Redesigning a nanobody against a BrnT toxin

The target was a bacterial BrnT family toxin: MLIERLIWDTWNRDHIAQHDVTPEEVEQVISNEYVFFPSYKGRVVVIGLTDTGRALHITLATHGVETYYVVTARVADRKERAYYQKYKDEQQEVSV

The starting nanobody, numbered sequentially rather than by an antibody scheme, was: EVQLVESGGGLVQAGGSLRLSCVASGIILGLVDIAWYRQPPGNERDWVATIDSGGTDYADSVKGRFTVSRDNAKNTLYLQMNSLEPEDTATYYCWDYNNLIWGQGTLVTVSS

Folding the sequences together gives this model.
């Protein structure tokens, strides 16, 4: 999975702020090591760490070629952090 | 100790049929949303079919040929694959949306 661009609007910025997450933190996760898995309605979940080590769950919807709309973002739960630990090296080798 | 174990893959000629099984342990399949995905050689995993509380749903490429079902007494998910085509060649995985668990996969090879 390649992510070249995230789409931001007033709605999704305000929505993730209710979970104490900033667009900068979401962009950090995408720029760092992350894992992903499929979710309902063709959406994709990304799990990864911010620069400060905060683990986030980010839900993305396809918005074009390698371009995604941020549907929501929140702190990752225990199962999501376990998934990250199990798959982080595996999915990094698949890129390129 | 949650596990999903797929089986039933193998080599089959085009037009043939296979039935895949996904046996679950450590969870109750009747309480989760669960799906079949497939990974063609050198490609990403593609959705095949889902079974949840609202029923079943299928990718367009398999509609009318594949049937997903669940036997809750055996804690097993099935995929009946009919009229197989070479394009169906892939490793098939079961996926638990609720517990975030992949099975190990079972290889299906469809020869022309």
């Amino acid at each position: 999975m390649l992510i070249e661009r995230l789409i931001w609007d007033t709605w999704n910025r305000d929505h993730i702020a209710q979970h104490d997450v900033t667009p900068e933190e979401v962009e950090q996760v995408i720029s760092n090591e992350y894992v992903f898995f499929p979710s309902y309605k063709g959406r994709v979940v990304v799990i990864g760490l911010t620069d400060t080590g905060r683990a986030l769950h980010i839900t993305l919807a396809t918005h074009g070629v390698e371009t995604y709309y941020v549907v929501t973002a929140r702190v990752a739960d225990r199962k999501e952090r376990a998934y990250y630990q199990k798959y982080k090296d595996e999915q990094q080798e698949v890129s390129v | 100790e949650v596990q999903l174990v797929e089986s039933g893959g193998g080599l089959v000629q085009a037009g043939g049929s296979l039935r895949l099984s996904c046996v679950a342990s450590g969870i109750i399949l009747g309480l989760v949303d669960i799906a079949w995905y497939r990974q063609p050689p050198g490609n990403e995993r593609d959705w095949v079919a889902t079974i949840d509380s609202g029923g079943t749903d299928y990718a367009d490429s398999v509609k009318g040929r594949f049937t997903v079902s669940r036997d809750n007494a055996k804690n097993t998910l099935y995929l009946q694959m009919n009229s197989l085509e070479p394009e169906d060649t892939a490793t098939y995985y079961c996926w638990d949306y609720n517990n975030l668990i992949w099975g190990q996969g079972t290889l299906v090879t469809v020869s022309s």

Every structure and every effect on binding here came from computational prediction, and none was measured.

Round one paired D33→E in the nanobody's CDR1 with W95→I in its CDR3, and the result was predicted to impair binding severely. In the starting design, D33 hydrogen-bonded to the target's Y40 and rested against it, while W95 lay against the target's F37, P38 and Y83. The variant could not be placed on the toxin with confidence. Glutamate keeps the charge but reaches further, and isoleucine offers much less surface than tryptophan, so either could have been responsible.

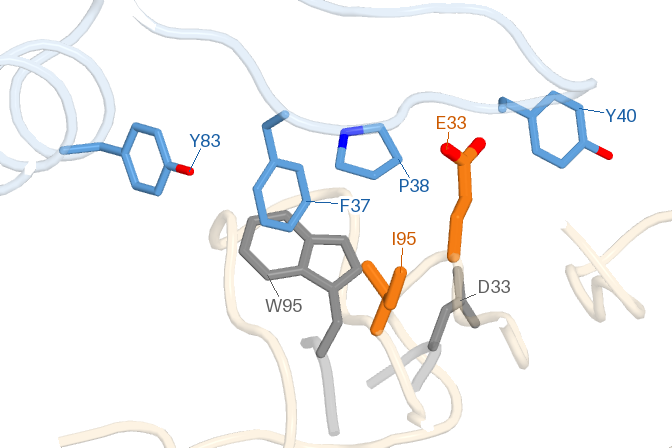
D33→E and W95→I near the target's F37, P38, Y40 and Y83, with old side chains in gray, new ones in orange and target residues in blue. These views use one predicted model apiece and draw its polar contacts as dashes; the discussion ignores those that don't recur across predictions.

Round two tried D33→W with L100→M, giving what was expected to be a weaker binder than the incumbent, still the starting design. L100, in CDR3, had touched the target's F37, K79, E80 and Y83. Methionine is a fairly mild substitute for leucine, whereas tryptophan replaced the small acidic partner of Y40 with a bulky ring. No reliable binding mode emerged, and the two effects could not be separated.

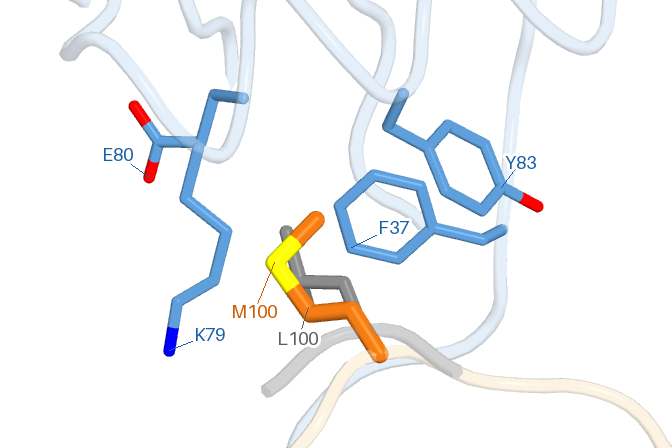
L100→M beside the target's F37, K79, E80 and Y83.

In round three, W95→S alone was predicted to diminish binding sharply. The position of the whole nanobody became uncertain. A tryptophan ring presents a broad face to aromatic side chains and proline, just what the target's F37, P38 and Y83 supply. Small, polar serine probably left that patch uncovered.

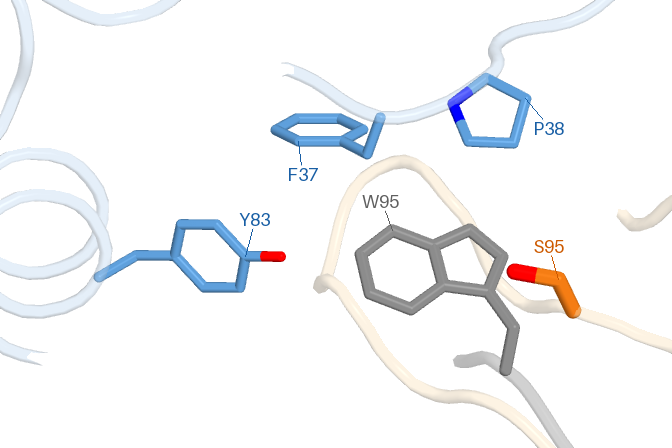
W95→S with the target's F37, P38 and Y83.

Round four enlarged a side chain with L100→W, and this was expected to make a much weaker binder. No dependable model of the complex came out. Leucine had fitted between the target's strand residue F37 and the helix carrying K79, E80 and Y83, and a rigid double ring may have been too large for that space.

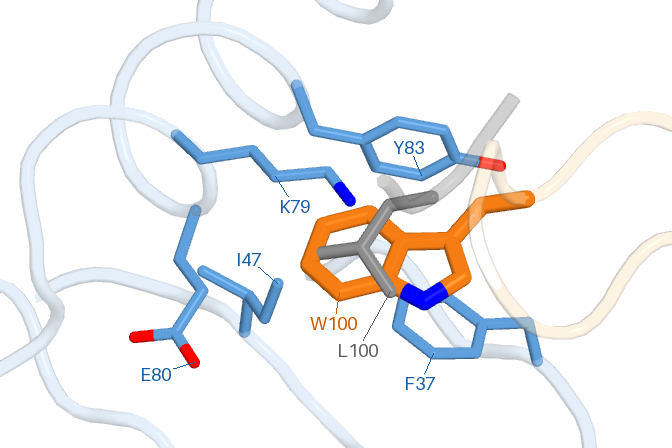
L100→W among the target's F37, I47, K79, E80 and Y83.

Round five, N98→S in CDR3, was predicted to leave binding essentially unchanged, and the incumbent stayed. N98 had made a backbone hydrogen bond to the target's K79, and S98 made it too. A bond through the main chain need not depend on the side chain, which likely explains why one small polar residue could stand in for another.

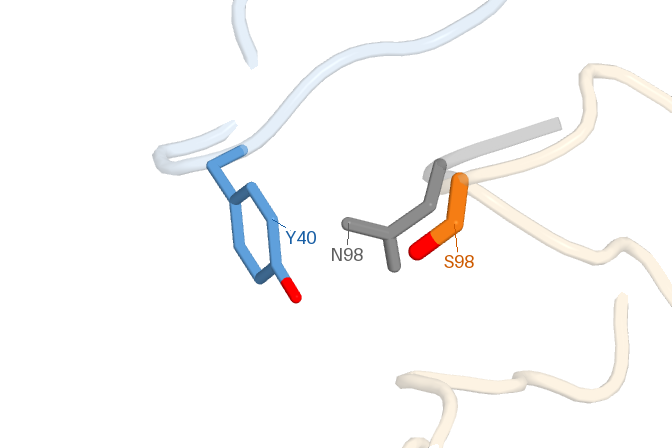
N98→S, shown with the target's Y40.

Round six combined W95→S with L100→F and was predicted to impair binding heavily. Both original residues had touched the target's F37 and Y83, and without them the nanobody had no trustworthy placement. The serine had already caused a large drop alone, so this said little about phenylalanine, except that an aromatic ring at 100 did not make up for the one removed at 95.

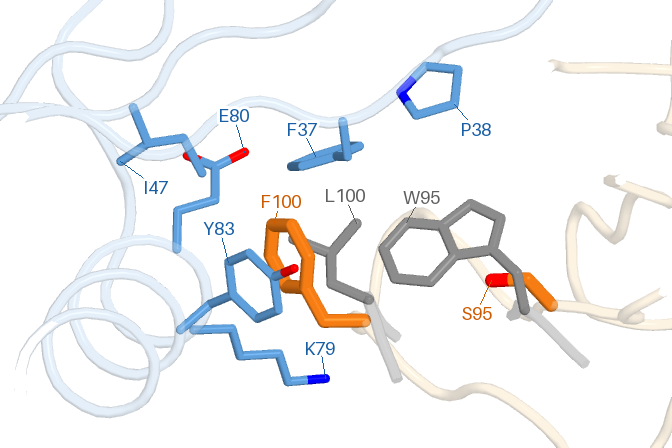
W95→S and L100→F with the target's F37, P38, I47, K79, E80 and Y83.

Round seven changed V32→D in CDR1, which was predicted to boost binding, and the variant became the incumbent. Neither valine nor aspartate had consistent contact with the toxin. Elsewhere, though, the nanobody's N99 gained a hydrogen bond to the target's K79. The aspartate may have acted indirectly by shifting how the loops sat, although the contacts did not establish that.

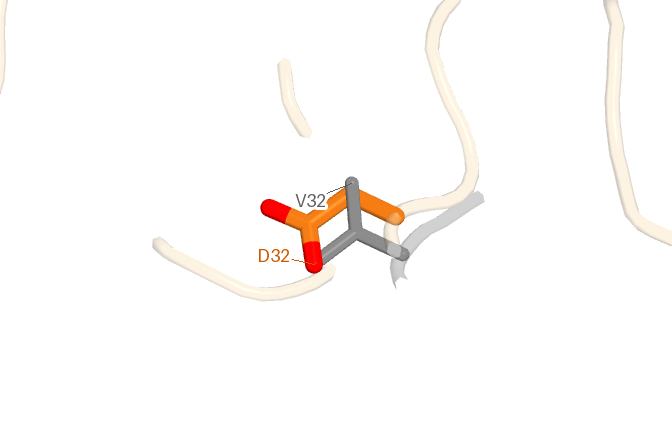
V32→D, with no target residue near enough to draw.

Round eight put W95→M into the new incumbent, producing what was expected to be a far weaker binder. Methionine is large and hydrophobic, yet no convincing complex was found with it in place of the ring that had covered the target's F37, P38 and Y83. Taken with the serine result, this suggested that the site needed a broad, flat shape as well as a nonpolar surface.

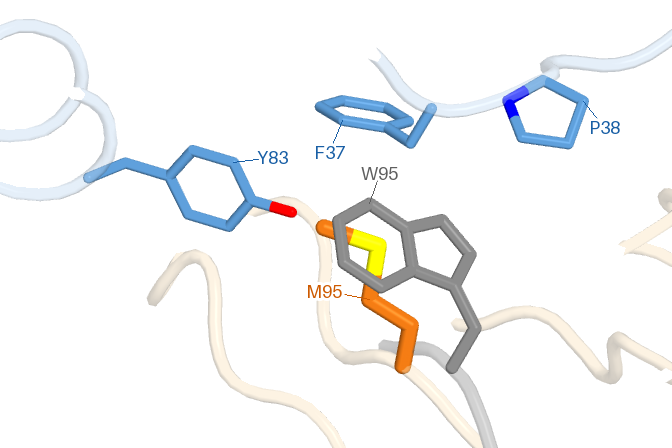
W95→M facing the target's F37, P38 and Y83.

Round nine brought L31→D in CDR1 and D52→E in CDR2. Together they were predicted to improve binding, and both joined V32→D in the incumbent. Neither position engaged the target consistently, before or after, and the bond from the nanobody's N99 to the target's K79 disappeared, so that bond was apparently dispensable. The contacts did not explain the gain, and neither change could be credited alone.

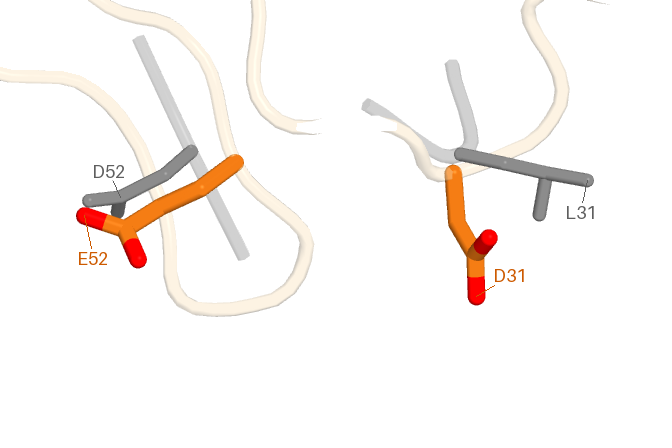
L31→D and D52→E, with no target residue within drawing range.

In round ten, I34→M in CDR1 and L100→N were predicted to diminish binding greatly. I34 had no regular contact with the toxin, while L100 in this incumbent lay against the target's F37, K79 and E80. The variant's placement was unreliable. Asparagine is near leucine in size but polar, a plausible mismatch for a phenyl ring and the carbon stems of lysine and glutamate. Still, the methionine could also have disturbed the nanobody itself.

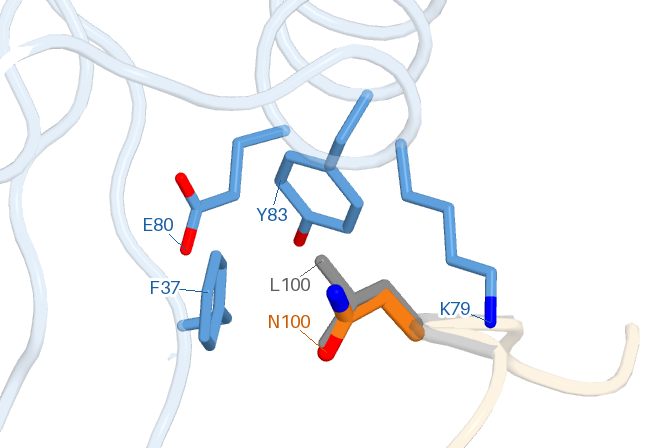
L100→N, overlaid on the earlier design's pose, with the target's F37, K79, E80 and Y83.

Round eleven introduced I28→N in CDR1 and G54→K in CDR2, and the variant was expected to be a stronger binder. Both changes were carried into the incumbent. The old and new residues alike lacked persistent contact with the toxin, leaving the gain unexplained at the interface. The pair made the loops more polar, which might suit positions facing water, but neither was tested separately.

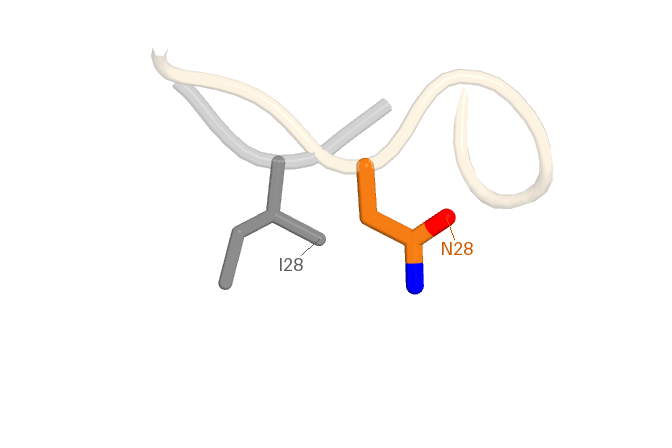
I28→N, with no target residue close enough to be shown.

Round twelve made D33→R and L100→D, which were predicted to impair binding drastically. Arginine reversed the charge and lengthened the side chain that had bonded to the target's Y40. Aspartate put a negative charge where leucine had met the target's F37, K79 and E80, potentially attracting the lysine but repelling the glutamate. The complex could not be modelled with confidence, and either change might have been the cause.

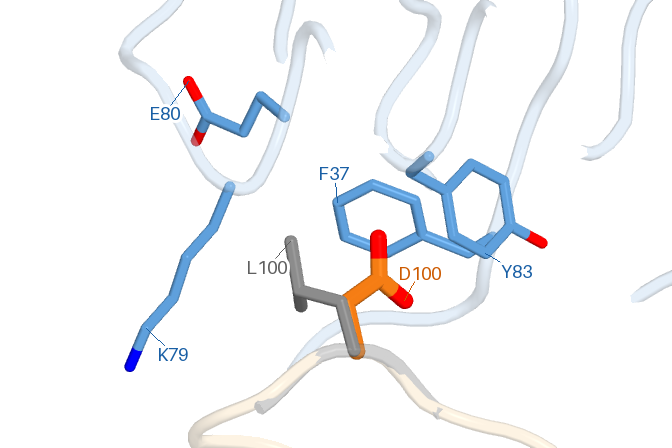
L100→D, superimposed on the earlier design's pose, near the target's F37, K79, E80 and Y83.

Round thirteen, W95→D with Y97→K, was expected to yield a much weaker binder. These CDR3 rings had covered neighboring stretches of the target, W95 meeting F37, P38 and Y83, and Y97 meeting S39 and Y40. With both replaced, no credible binding mode remained. Burying charges against a largely aromatic surface is usually costly, though the loss of W95 could have been enough by itself.

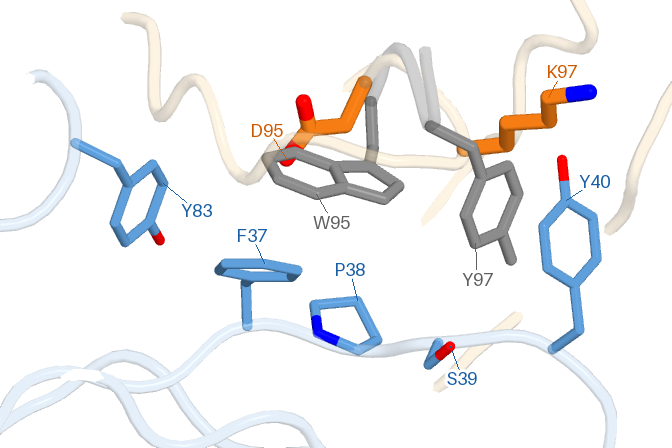
W95→D and Y97→K, laid over the earlier design's pose, with the target's F37, P38, S39, Y40 and Y83.

Round fourteen tested Y97→T alone, and it was predicted to diminish binding steeply. Tyrosine had rested against the target's S39 and Y40, whereas the shorter threonine kept no consistent hold on the toxin. The nanobody's D33, though unchanged, also lost both its hydrogen bond and its close contact with Y40. This suggested that Y97 and D33 worked together, with the ring helping to keep Y40 where the aspartate could reach it.

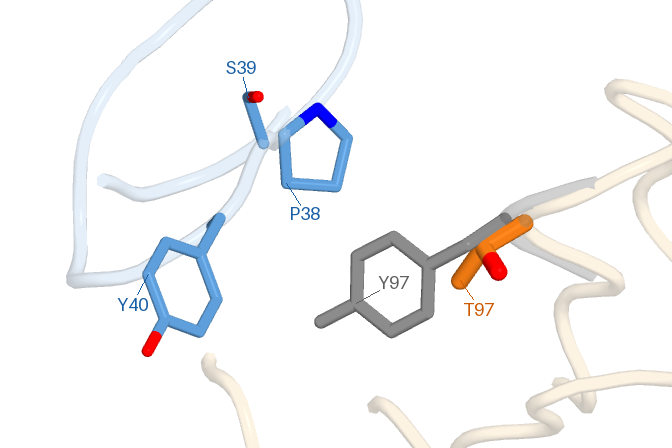
Y97→T next to the target's P38, S39 and Y40.

Round fifteen paired W95→L with Y97→N and was predicted to impair binding severely. Leucine kept position 95 hydrophobic and asparagine could still form hydrogen bonds at 97, but neither had a ring to lay over the target's stretch from F37 to Y40. The nanobody's placement was uncertain. The result fitted a need for aromatic surface without showing which loss mattered more.

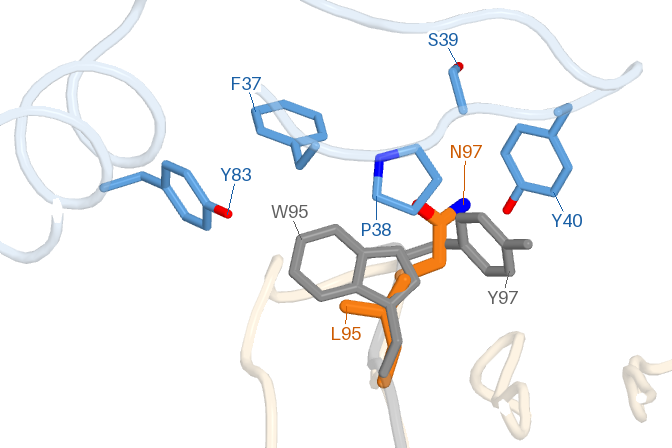
W95→L and Y97→N, set onto the earlier design's pose, with the target's F37, P38, S39, Y40 and Y83.

In round sixteen, Y97→M with L100→A was expected to be a far weaker binder than the incumbent. W95 stayed, yet the complex could not be predicted reliably. Methionine removed the ring that had met the target's S39 and Y40, and alanine was probably too short to fill the space beside F37, K79 and E80. Whichever mattered more, keeping the tryptophan was not enough.

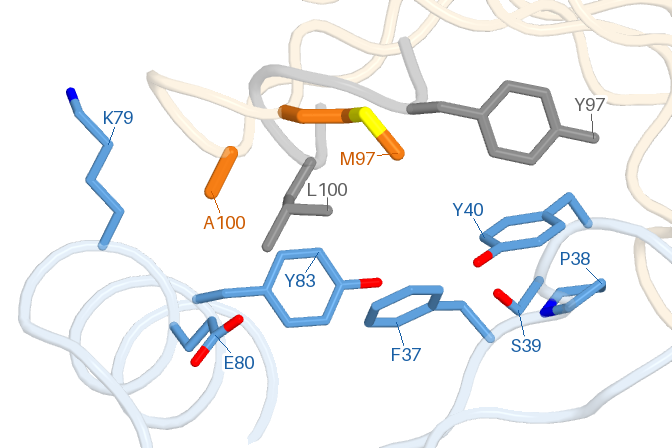
Y97→M and L100→A with the target's F37, P38, S39, Y40, K79, E80 and Y83.

The best design was the incumbent from round eleven, carrying I28→N, L31→D, V32→D, D52→E and G54→K. It was predicted to bind much more strongly than the starting nanobody, with a confidently modelled interface.

Its sequence was: EVQLVESGGGLVQAGGSLRLSCVASGINLGDDDIAWYRQPPGNERDWVATIESKGTDYADSVKGRFTVSRDNAKNTLYLQMNSLEPEDTATYYCWDYNNLIWGQGTLVTVSS

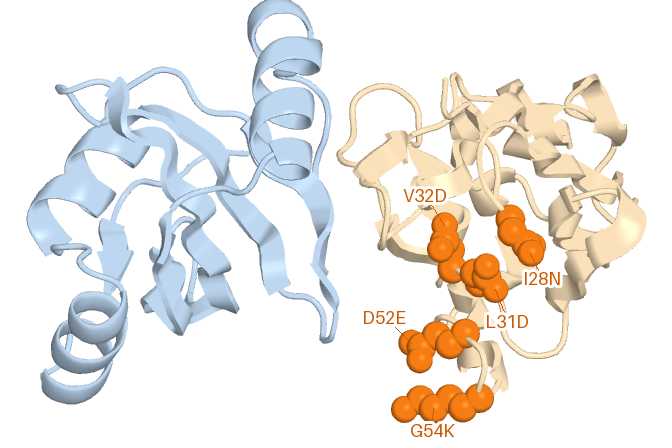
The whole final complex, with the target in pale blue, the nanobody in pale orange and the side chains that differ from the start as orange spheres.

The predictions favored a binder that covered the target's strand from F37 to Y40 and the helical face bearing K79, E80, Y83 and Y87. On the nanobody, that meant tryptophan at 95 against F37, P38 and Y83, tyrosine at 97 against S39 and Y40, and a medium-sized hydrophobic leucine at 100 against F37, K79 and E80. The short, acidic D33 bonded to Y40, although it was only ever replaced alongside other changes. Position 98 reached K79 through its backbone and accepted either asparagine or serine.

Two aromatic framework residues of the nanobody completed the interface, though neither was varied. Y37 touched the target's P38, and W102 lay against P38, Y83 and Y87 while hydrogen-bonding to Y83.

The predictions argued against giving up the rings at 95 or 97 and against tryptophan at 100. Every other replacement at 100 or 33 also belonged to a variant expected to bind less well. What they favored was leaving this core intact and placing polar or charged residues at CDR1 and CDR2 positions outside the contact surface, where all the predicted gains arose for reasons the contacts left unclear.